Minibinder variants against the KH domain of ribosomal protein uS3

The target is the type-2 KH domain of small ribosomal subunit protein uS3 from Borrelia duttonii. Its site consists of an exposed strand edge and a neighboring hydrophobic face, bordered by lysines and arginines. The binder, a 94-residue miniprotein, pairs its second strand with that edge and lays its second and third helices over the face.

Target sequence: IRRETMKFLKGIKFDISDIEIIRNNLQRVTVVISTPRPGSVIGVKGANLEKIGQLLTRKVSKKINIKIKEIK

Starting binder: MEEIIIKKIARKMAKEFKKGQKESLKTGKDVEVLLTFNEKIKQGEPASYHFRVIATLPSKKEVLGYMFIVAIFSALLFGLDLEKLIKQAEKELQ

The two are predicted to dock like this:
Amino acid sequence: IRRETMKFLKGIKFDISDIEIIRNNLQRVTVVISTPRPGSVIGVKGANLEKIGQLLTRKVSKKINIKIKEIK
Amino acid sequence: MEEIIIKKIARKMAKEFKKGQKESLKTGKDVEVLLTFNEKIKQGEPASYHFRVIATLPSKKEVLGYMFIVAIFSALLFGLDLEKLIKQAEKELQ
Repeated sequence: IRRETMKFLKGIKFDISDIEIIRNNLQRVTVVISTPRPGSVIGVKGANLEKIGQLLTRKVSKKINIKIKEIK
Repeated sequence: MEEIIIKKIARKMAKEFKKGQKESLKTGKDVEVLLTFNEKIKQGEPASYHFRVIATLPSKKEVLGYMFIVAIFSALLFGLDLEKLIKQAEKELQ
């Protein structure tokens, strides 16, 4: 399942410029993804974002909030 | 080619997180760890990606957690083997 998630995501060209990773507290982290095209990060019906969240949750023992920041 | 990029990214991650951890332990406060990667993307075109981590780094476990997040995005953005990148990053942190 994790291998399939990586295989799926590797086929996608993400238009990301900056990633901020901010500790909210000891157990919570916010990841802010800066992109000129949020749709490329979110994907159809949120599939890309969901799979990114799965990878993060599996590897990191903290609660992760993902926010998308549209840039120009 | 991929192994060279993996080692390069892993070494930079470990170096910057080690620096950040020393400062965090000294001050007891959040630190800013900045990483810029300028590596060839999987389509052969060079790209620049910026990471900014704002956190306290009280233990190796905390450092590894943040490094895993950076590694996940690095693997996606540069088309790298995630498990190889994580293993190399852990090695460089030792």

All structures and binding effects here are computed, and however plausible, none is measured. Mutations are always in the binder, and each mutant is compared with the reference, the best design up to that point.

The first mutant is Tyr49Val + Phe73Tyr + Asp81Tyr. Binder Tyr49 rests on target Ile16, loop residue Asp81 grazes target Lys10, and Phe73 reaches from the second helix to target Ile19, Val31, Ile33, Ile52 and Leu56. Taken as a set, the mutations appear to disfavor predicted binding, and they are dropped. Val49 meets target Ile19, Tyr81 meets target Arg3, and Tyr73 fills the same pocket. Burying a hydroxyl among aliphatic side chains is a plausible cost, though its effect is not isolated.

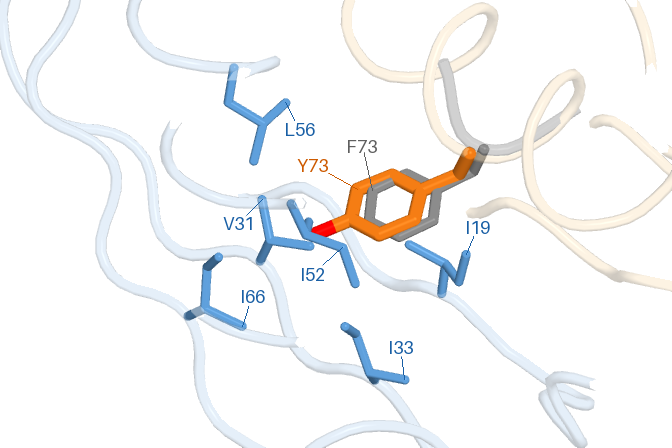
Phe73Tyr among target Ile19, Val31, Ile33, Ile52 and Leu56, with the old side chain gray, the new one orange and target residues blue. Only one of the repeated predictions is pictured each time, with dashes for its possible hydrogen bonds; some don't hold up in repeat predictions, and the text doesn't count them.

Arg52Tyr + Val53Arg alters the pairing strand. Binder Arg52 makes backbone hydrogen bonds with target Ile19 and Ile21 and a salt bridge with target Glu20, while Val53 lies against target Ile21. Think of this pair as a large downgrade to predicted binding. Tyr52 loses the bridge and the bond to Ile19, Arg53 hardly reaches Ile21, and binder His50 loses its backbone bond to target Ser17. A charge in place of a hydrophobic contact may unsettle the pairing, and the lost bridge may add to the cost. The reference stands.

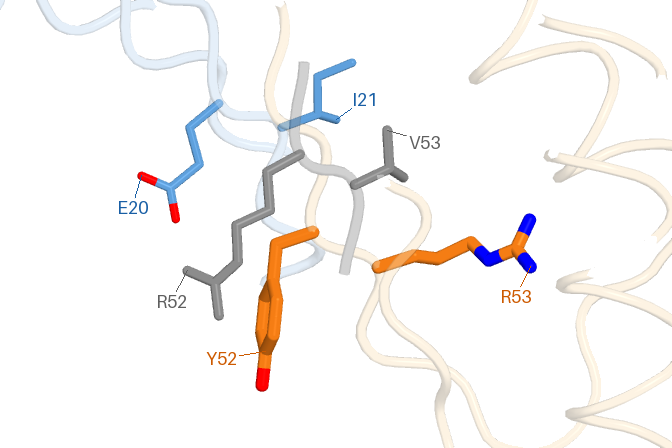
Arg52Tyr + Val53Arg beside target Glu20 and Ile21, with the old binder overlaid on the new pose.

Leu64Lys + Leu77Ile falls in the second helix, where Leu64 has no lasting partner and Leu77 touches target Ile16. In this variant, predicted recognition of the target is about equal to that of the reference, which stays. Lys64 remains outside the interface, and Ile77 only brushes target Ile19. The leucine's contact with Ile16 seems dispensable here.

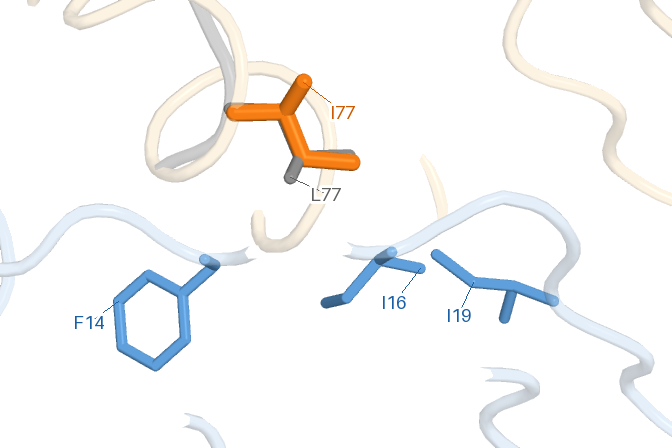
Leu77Ile near target Phe14, Ile16 and Ile19.

Ile54Leu + Thr56Trp covers the strand's end and the following loop. Binder Ile54 pairs with the backbone of target Ile21 and Arg23, and Thr56 hydrogen-bonds to that arginine. The change is roughly neutral for modelled binding and is not kept. Leu54 preserves the pairing and touches target Ile22, while Trp56 leans on target Arg23 and Leu26. The added packing may just offset the lost hydrogen bond.

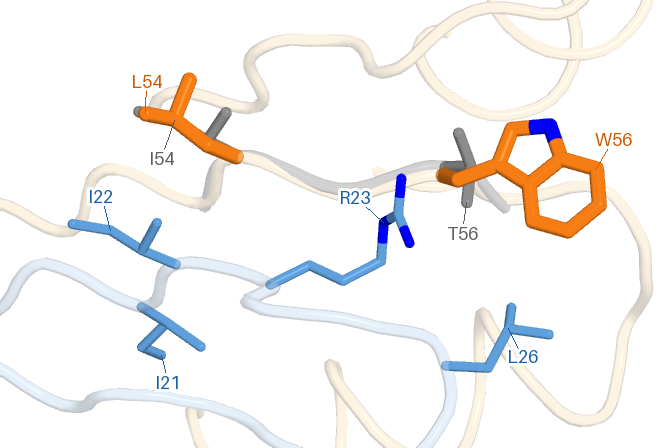
Ile54Leu + Thr56Trp with target Ile21, Ile22, Arg23 and Leu26.

Ile69Leu + Ile72Asp + Ala75Tyr runs along the second helix. Binder Ile69 contacts target Ile21, Leu56 and Val60, Ile72 contacts target Leu55, Leu56 and Lys59, and Ala75 skims target Met6. Flag on this mutant: possible large loss of predicted affinity. It is discarded, and its placement on the target is too uncertain to assign new contacts. Aspartate facing leucines is a likely culprit, since burying a charge is costly, but the bulky tyrosine could also interfere.

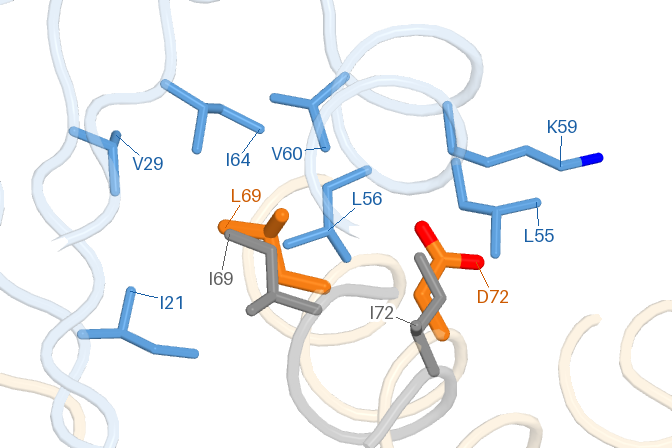
Ile69Leu + Ile72Asp with target Ile21, Leu55, Leu56, Lys59 and Val60.

His50Pro + Val53Ile returns to the strand. Binder His50 pairs with the backbone of target Ser17 and Ile19 and touches target Asp18, while Val53 meets target Ile21. Taken together, the mutations appear binding-neutral in the prediction and are not kept. Proline, lacking an amide hydrogen, loses the Ser17 bond but holds the Ile19 one, and Ile53 still covers Ile21. This end of the pairing can apparently loosen at little cost.

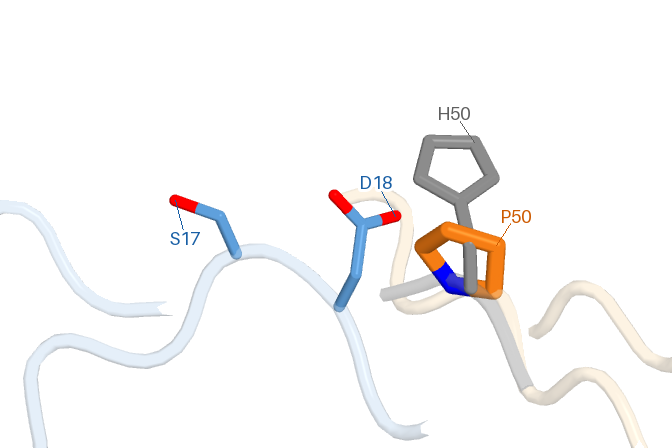
His50Pro opposite target Ser17 and Asp18.

In Thr56Leu + Gly65Asp + Leu82Pro, the outgoing threonine hydrogen-bonds to target Arg23, the second-helix glycine just reaches target Val60, and the third-helix leucine touches target Met6. Think of the combination as neutral for predicted binding, leaving the reference unchanged. Binder Leu56 lies along Arg23, Asp65 hydrogen-bonds to target Ser61 and forms a salt bridge with target Lys62, and Pro82 meets target Met6 and Leu55. Losses elsewhere, including the backbone bond to target Ser17, may cancel these additions.

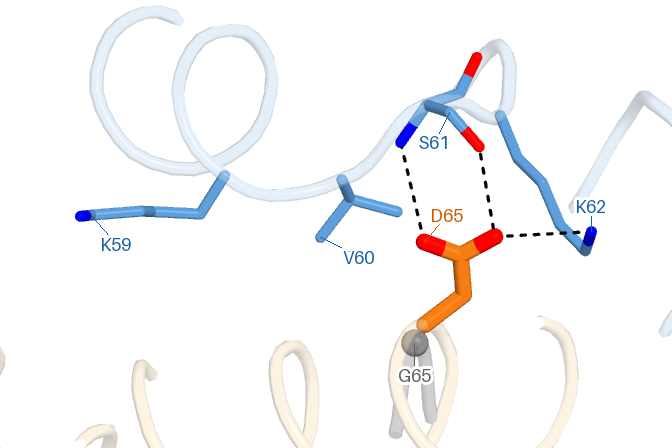
Gly65Asp beside target Lys59, Val60, Ser61 and Lys62.

Next is Lys40Pro + Thr56Leu + Phe68Thr. Binder Lys40, in the first strand, has no regular partner, Thr56 hydrogen-bonds to target Arg23, and Phe68, in the second helix, rests on target Lys59. In this variant, predicted recognition of the target is improved, and it becomes the reference. Pro40 stays off the interface, binder Leu56 lies against Arg23, and Thr68 touches target Lys59 and Val60. A smaller residue at 68 may seat the helix better, or proline may stiffen the binder, but no single mutation can be credited.

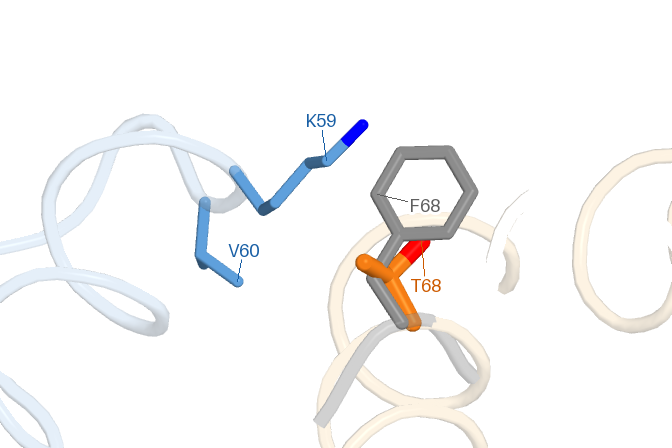
Phe68Thr with target Lys59 and Val60.

Tyr49Leu + Gly65Asp replaces a strand tyrosine lying on target Ile16 and a glycine at the fringe of target Val60. The change helps predicted binding slightly, and both mutations are carried forward. Leu49 reaches target Ile16 and Ile19. Asp65 contacts Val60, hydrogen-bonds to target Ser61 and forms a salt bridge with target Lys62. Either could contribute, as leucine suits the aliphatic strand face and aspartate the basic loop.

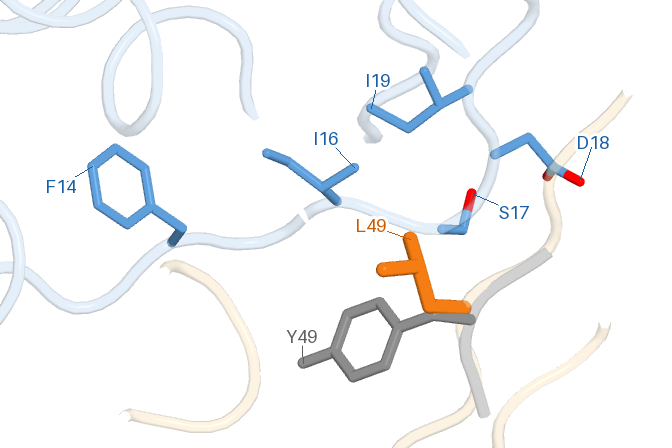
Tyr49Leu near target Phe14, Ile16 and Ile19.

Leu82Pro + Glu83Asp sits in the third helix, where Leu82 now touches target Met6 and Leu55 and Glu83 forms a salt bridge with target Lys59. Flag on this pair: possibly no effect on predicted affinity, so the reference holds. Pro82 retains only Met6, while Asp83 bridges target Arg2 and Lys59 and also touches Met6. The extra charge pairing may balance the reduced packing at 82.

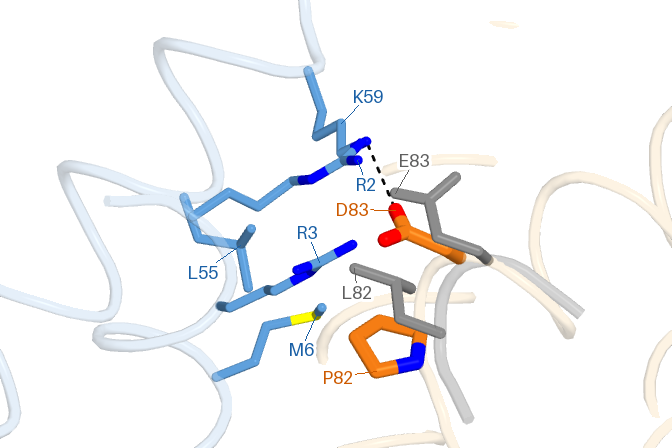
Leu82Pro + Glu83Asp with target Arg2, Met6, Leu55 and Lys59.

Leu56Asn + Glu83Asp replaces the loop leucine lying along target Arg23 and the glutamate paired with target Lys59. Taken as a pair, they appear neutral for computed binding and are set aside. Asn56 still rests on the arginine and Asp83 keeps the salt bridge, suggesting that neither contact demands one exact side chain.

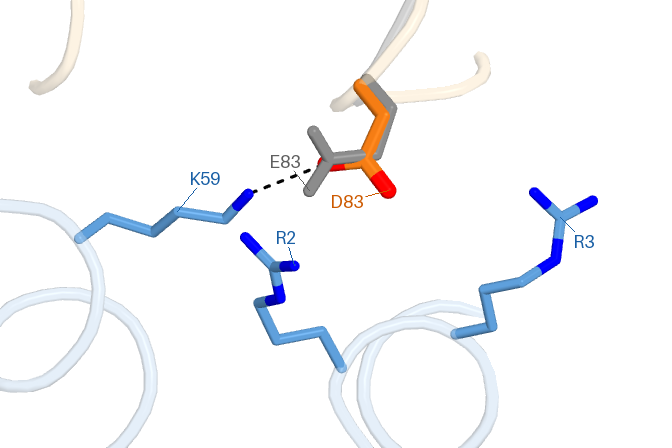
Glu83Asp near target Arg2, Arg3 and Lys59.

Ile69Lys + Leu77Val changes the second helix. Binder Ile69 nestles among target Ile21, Leu56, Val60 and Ile64, while Leu77 now only skims target Phe14 and Ile16. In this variant, modelled recognition roughly matches the reference, which is retained. Lys69 keeps contact with target Ile21 and Leu56, and Val77 settles on Ile16. Lysine's long hydrocarbon stem may stand in for part of the isoleucine.

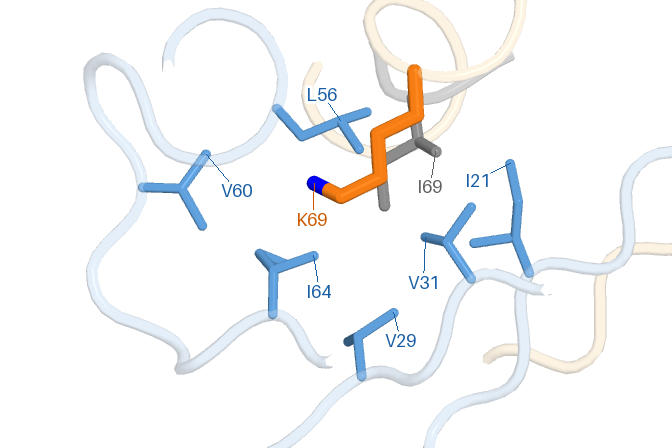
Ile69Lys among target Ile21, Leu56, Val60 and Ile64.

In Ile54Arg + Glu83Trp, the old isoleucine pairs with the target strand and touches its Ile22, and the old glutamate bridges to target Lys59. The change is about neutral for predicted binding and is not adopted. Arg54 keeps the backbone bonds but loses Ile22, and Trp83 finds no stable partner. The backbone seems to matter more than the side chain at 54, and the bridge at 83 looks expendable.

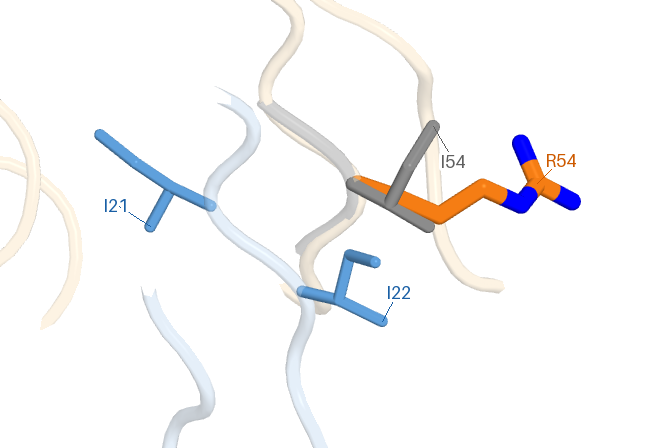
Ile54Arg beside target Ile21 and Ile22.

Thr68Lys + Leu77Val replaces a threonine against target Lys59 and Val60 and a leucine in faint contact with target Phe14 and Ile16. Think of this pair as a slight upgrade to predicted binding, and as the new reference. Lys68 hydrogen-bonds to the backbone of Lys59, Val77 sits on Ile16, and binder Asp65 gains a bond to the backbone of target Ser61. The helix may be better seated, though the contributions are not separated.

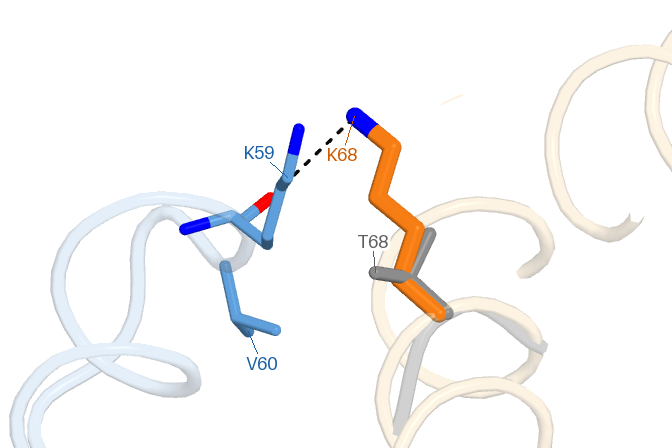
Thr68Lys with target Lys59 and Val60.

His50Arg + Asp65Glu + Leu82Ile spans the interface. Binder His50 lies over target Asp18, Asp65 hydrogen-bonds to target Ser61, and Leu82 touches target Met6 and Leu55. Flag on this mutant: possibly no change in computed affinity, so it is not kept. Arg50 adds a salt bridge with Asp18, Glu65 reproduces the aspartate's contacts, and Ile82 loses Leu55. A bridge that is probably exposed to water may be worth little.

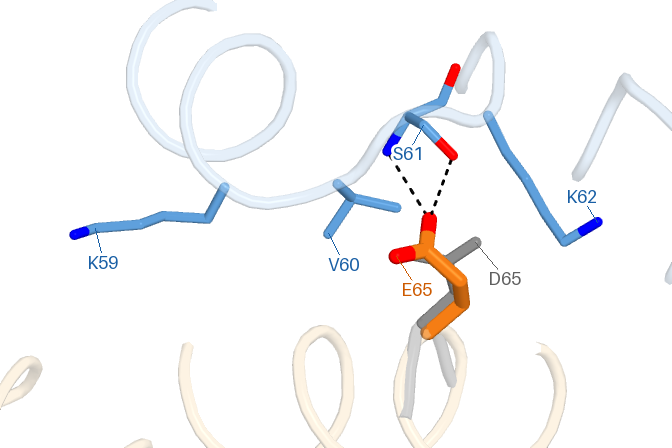
Asp65Glu beside target Val60, Ser61 and Lys62.

Ile69Asn + Ile72Thr replaces the isoleucine facing target Ile21, Leu56, Val60 and Ile64 and the one facing target Leu55, Leu56 and Lys59. Taken together, they appear neutral for predicted binding, and the reference stays. Asn69 retains target Ile21 and Val60, and Thr72 both leucines. The thinner contacts do not explain this tolerance, although threonine, unlike the earlier aspartate at 72, is uncharged and has a methyl group.

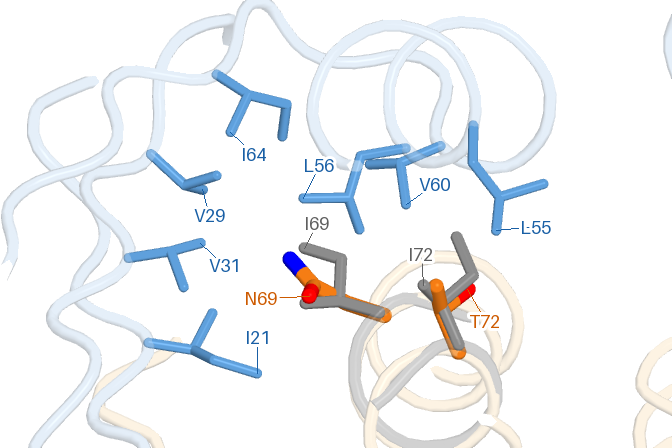
Ile69Asn + Ile72Thr with target Ile21, Leu55, Leu56, Val60 and Ile64.

Ser48Pro + Leu76Ile alters a strand serine grazing target Ile16 and Ser17 and a second-helix leucine set among target Leu9, Phe14 and Ile52. In this variant, predicted recognition is level with the reference, and neither mutation is kept. Pro48 remains marginal and Ile76 holds the same partners, so the patch seems to accept either aliphatic shape.

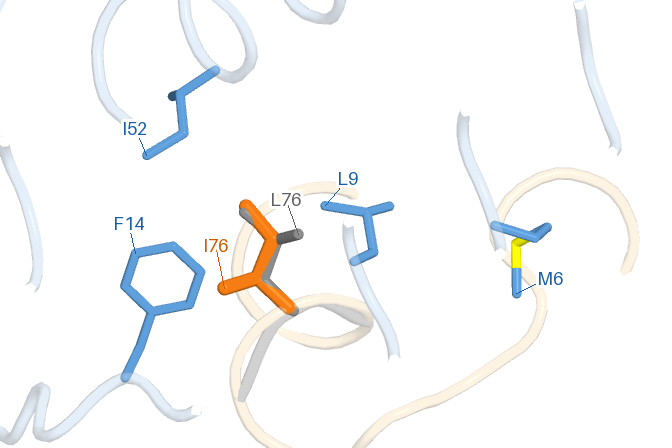
Leu76Ile among target Met6, Leu9, Phe14 and Ile52.

Val63Leu + Lys68Thr changes a second-helix valine with no lasting target partner and the lysine bonded to the backbone of target Lys59. The change is essentially neutral for modelled binding, and the reference holds. Leu63 stays clear of the target, while Thr68 again touches target Lys59 and Val60. Threonine's packing may be worth about as much as lysine's hydrogen bond, which cautions against crediting Lys68 for the earlier gain.

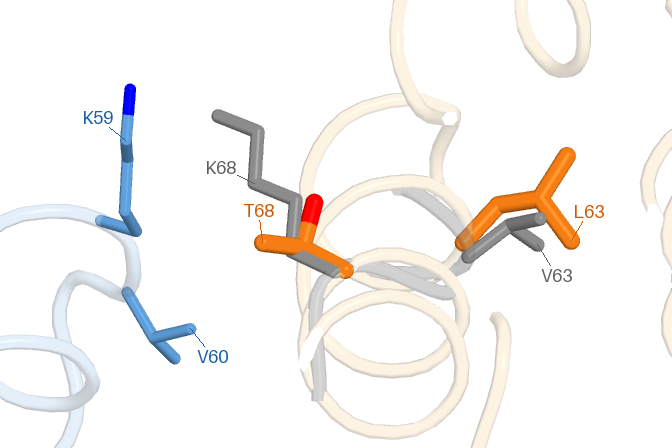
Val63Leu + Lys68Thr with target Lys59 and Val60.

In Asp30Tyr + His50Ser + Ile54Leu, the old loop aspartate forms a salt bridge with target Arg23, and the strand histidine and isoleucine touch target Asp18 and Ile22, respectively. Flag on this set: predicted affinity possibly unchanged, so it is not carried forward. Tyr30 lies against Arg23 and hydrogen-bonds to it. Ser50 and Leu54 lose their side-chain contacts but keep their backbone bonds, which likely preserves the fit.

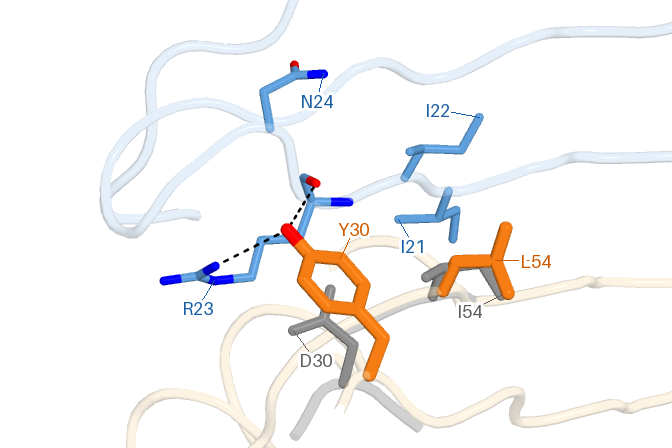
Asp30Tyr + Ile54Leu near target Ile21, Ile22, Arg23 and Asn24.

The best design of the series carries Lys40Pro + Tyr49Leu + Thr56Leu + Gly65Asp + Phe68Lys + Leu77Val. Its predicted binding is far better than that of the starting binder, and its interface is modelled with confidence.

Final binder: MEEIIIKKIARKMAKEFKKGQKESLKTGKDVEVLLTFNEPIKQGEPASLHFRVIALLPSKKEVLDYMKIVAIFSALVFGLDLEKLIKQAEKELQ

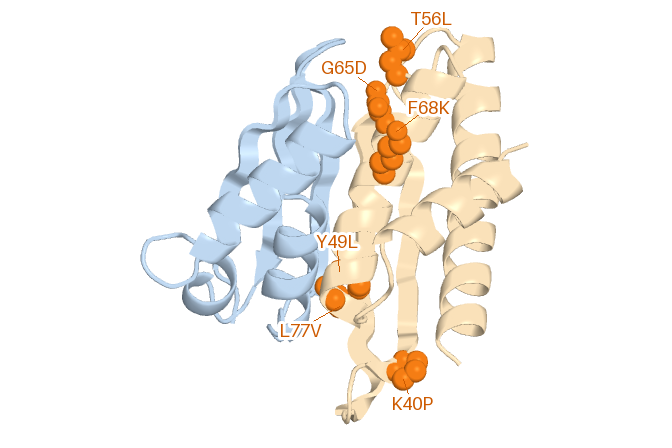
The final complex, with the target pale blue, the binder pale orange and side chains that differ from the start as orange spheres.

The predictions favor a binder whose residues 50, 52 and 54 pair through the backbone with the target strand from Ser17 to Arg23. Side chains at 50 and 54 can vary, while the favored designs keep Arg52 opposite target Glu20 and hydrophobic residues at 49, 51 and 53 over target Ile16, Ile19 and Ile21. On the second helix, they place Phe73 in the aliphatic pocket, leucine or isoleucine at 76 and an aliphatic residue at 77. Isoleucines at 69 and 72 cover the region around target Leu56, though some polar replacements are tolerated.

At the rim, the predictions favor designs with an acid at binder position 65 near target Ser61 and Lys62, lysine or threonine at 68 beside target Lys59, and leucine or asparagine at 56 along target Arg23. Binder positions 82 and 83 are permissive. The likeliest things to avoid, each inferred from combined mutations, are arginine at 53 together with loss of Arg52, aspartate at 72 and a buried hydroxyl at 73.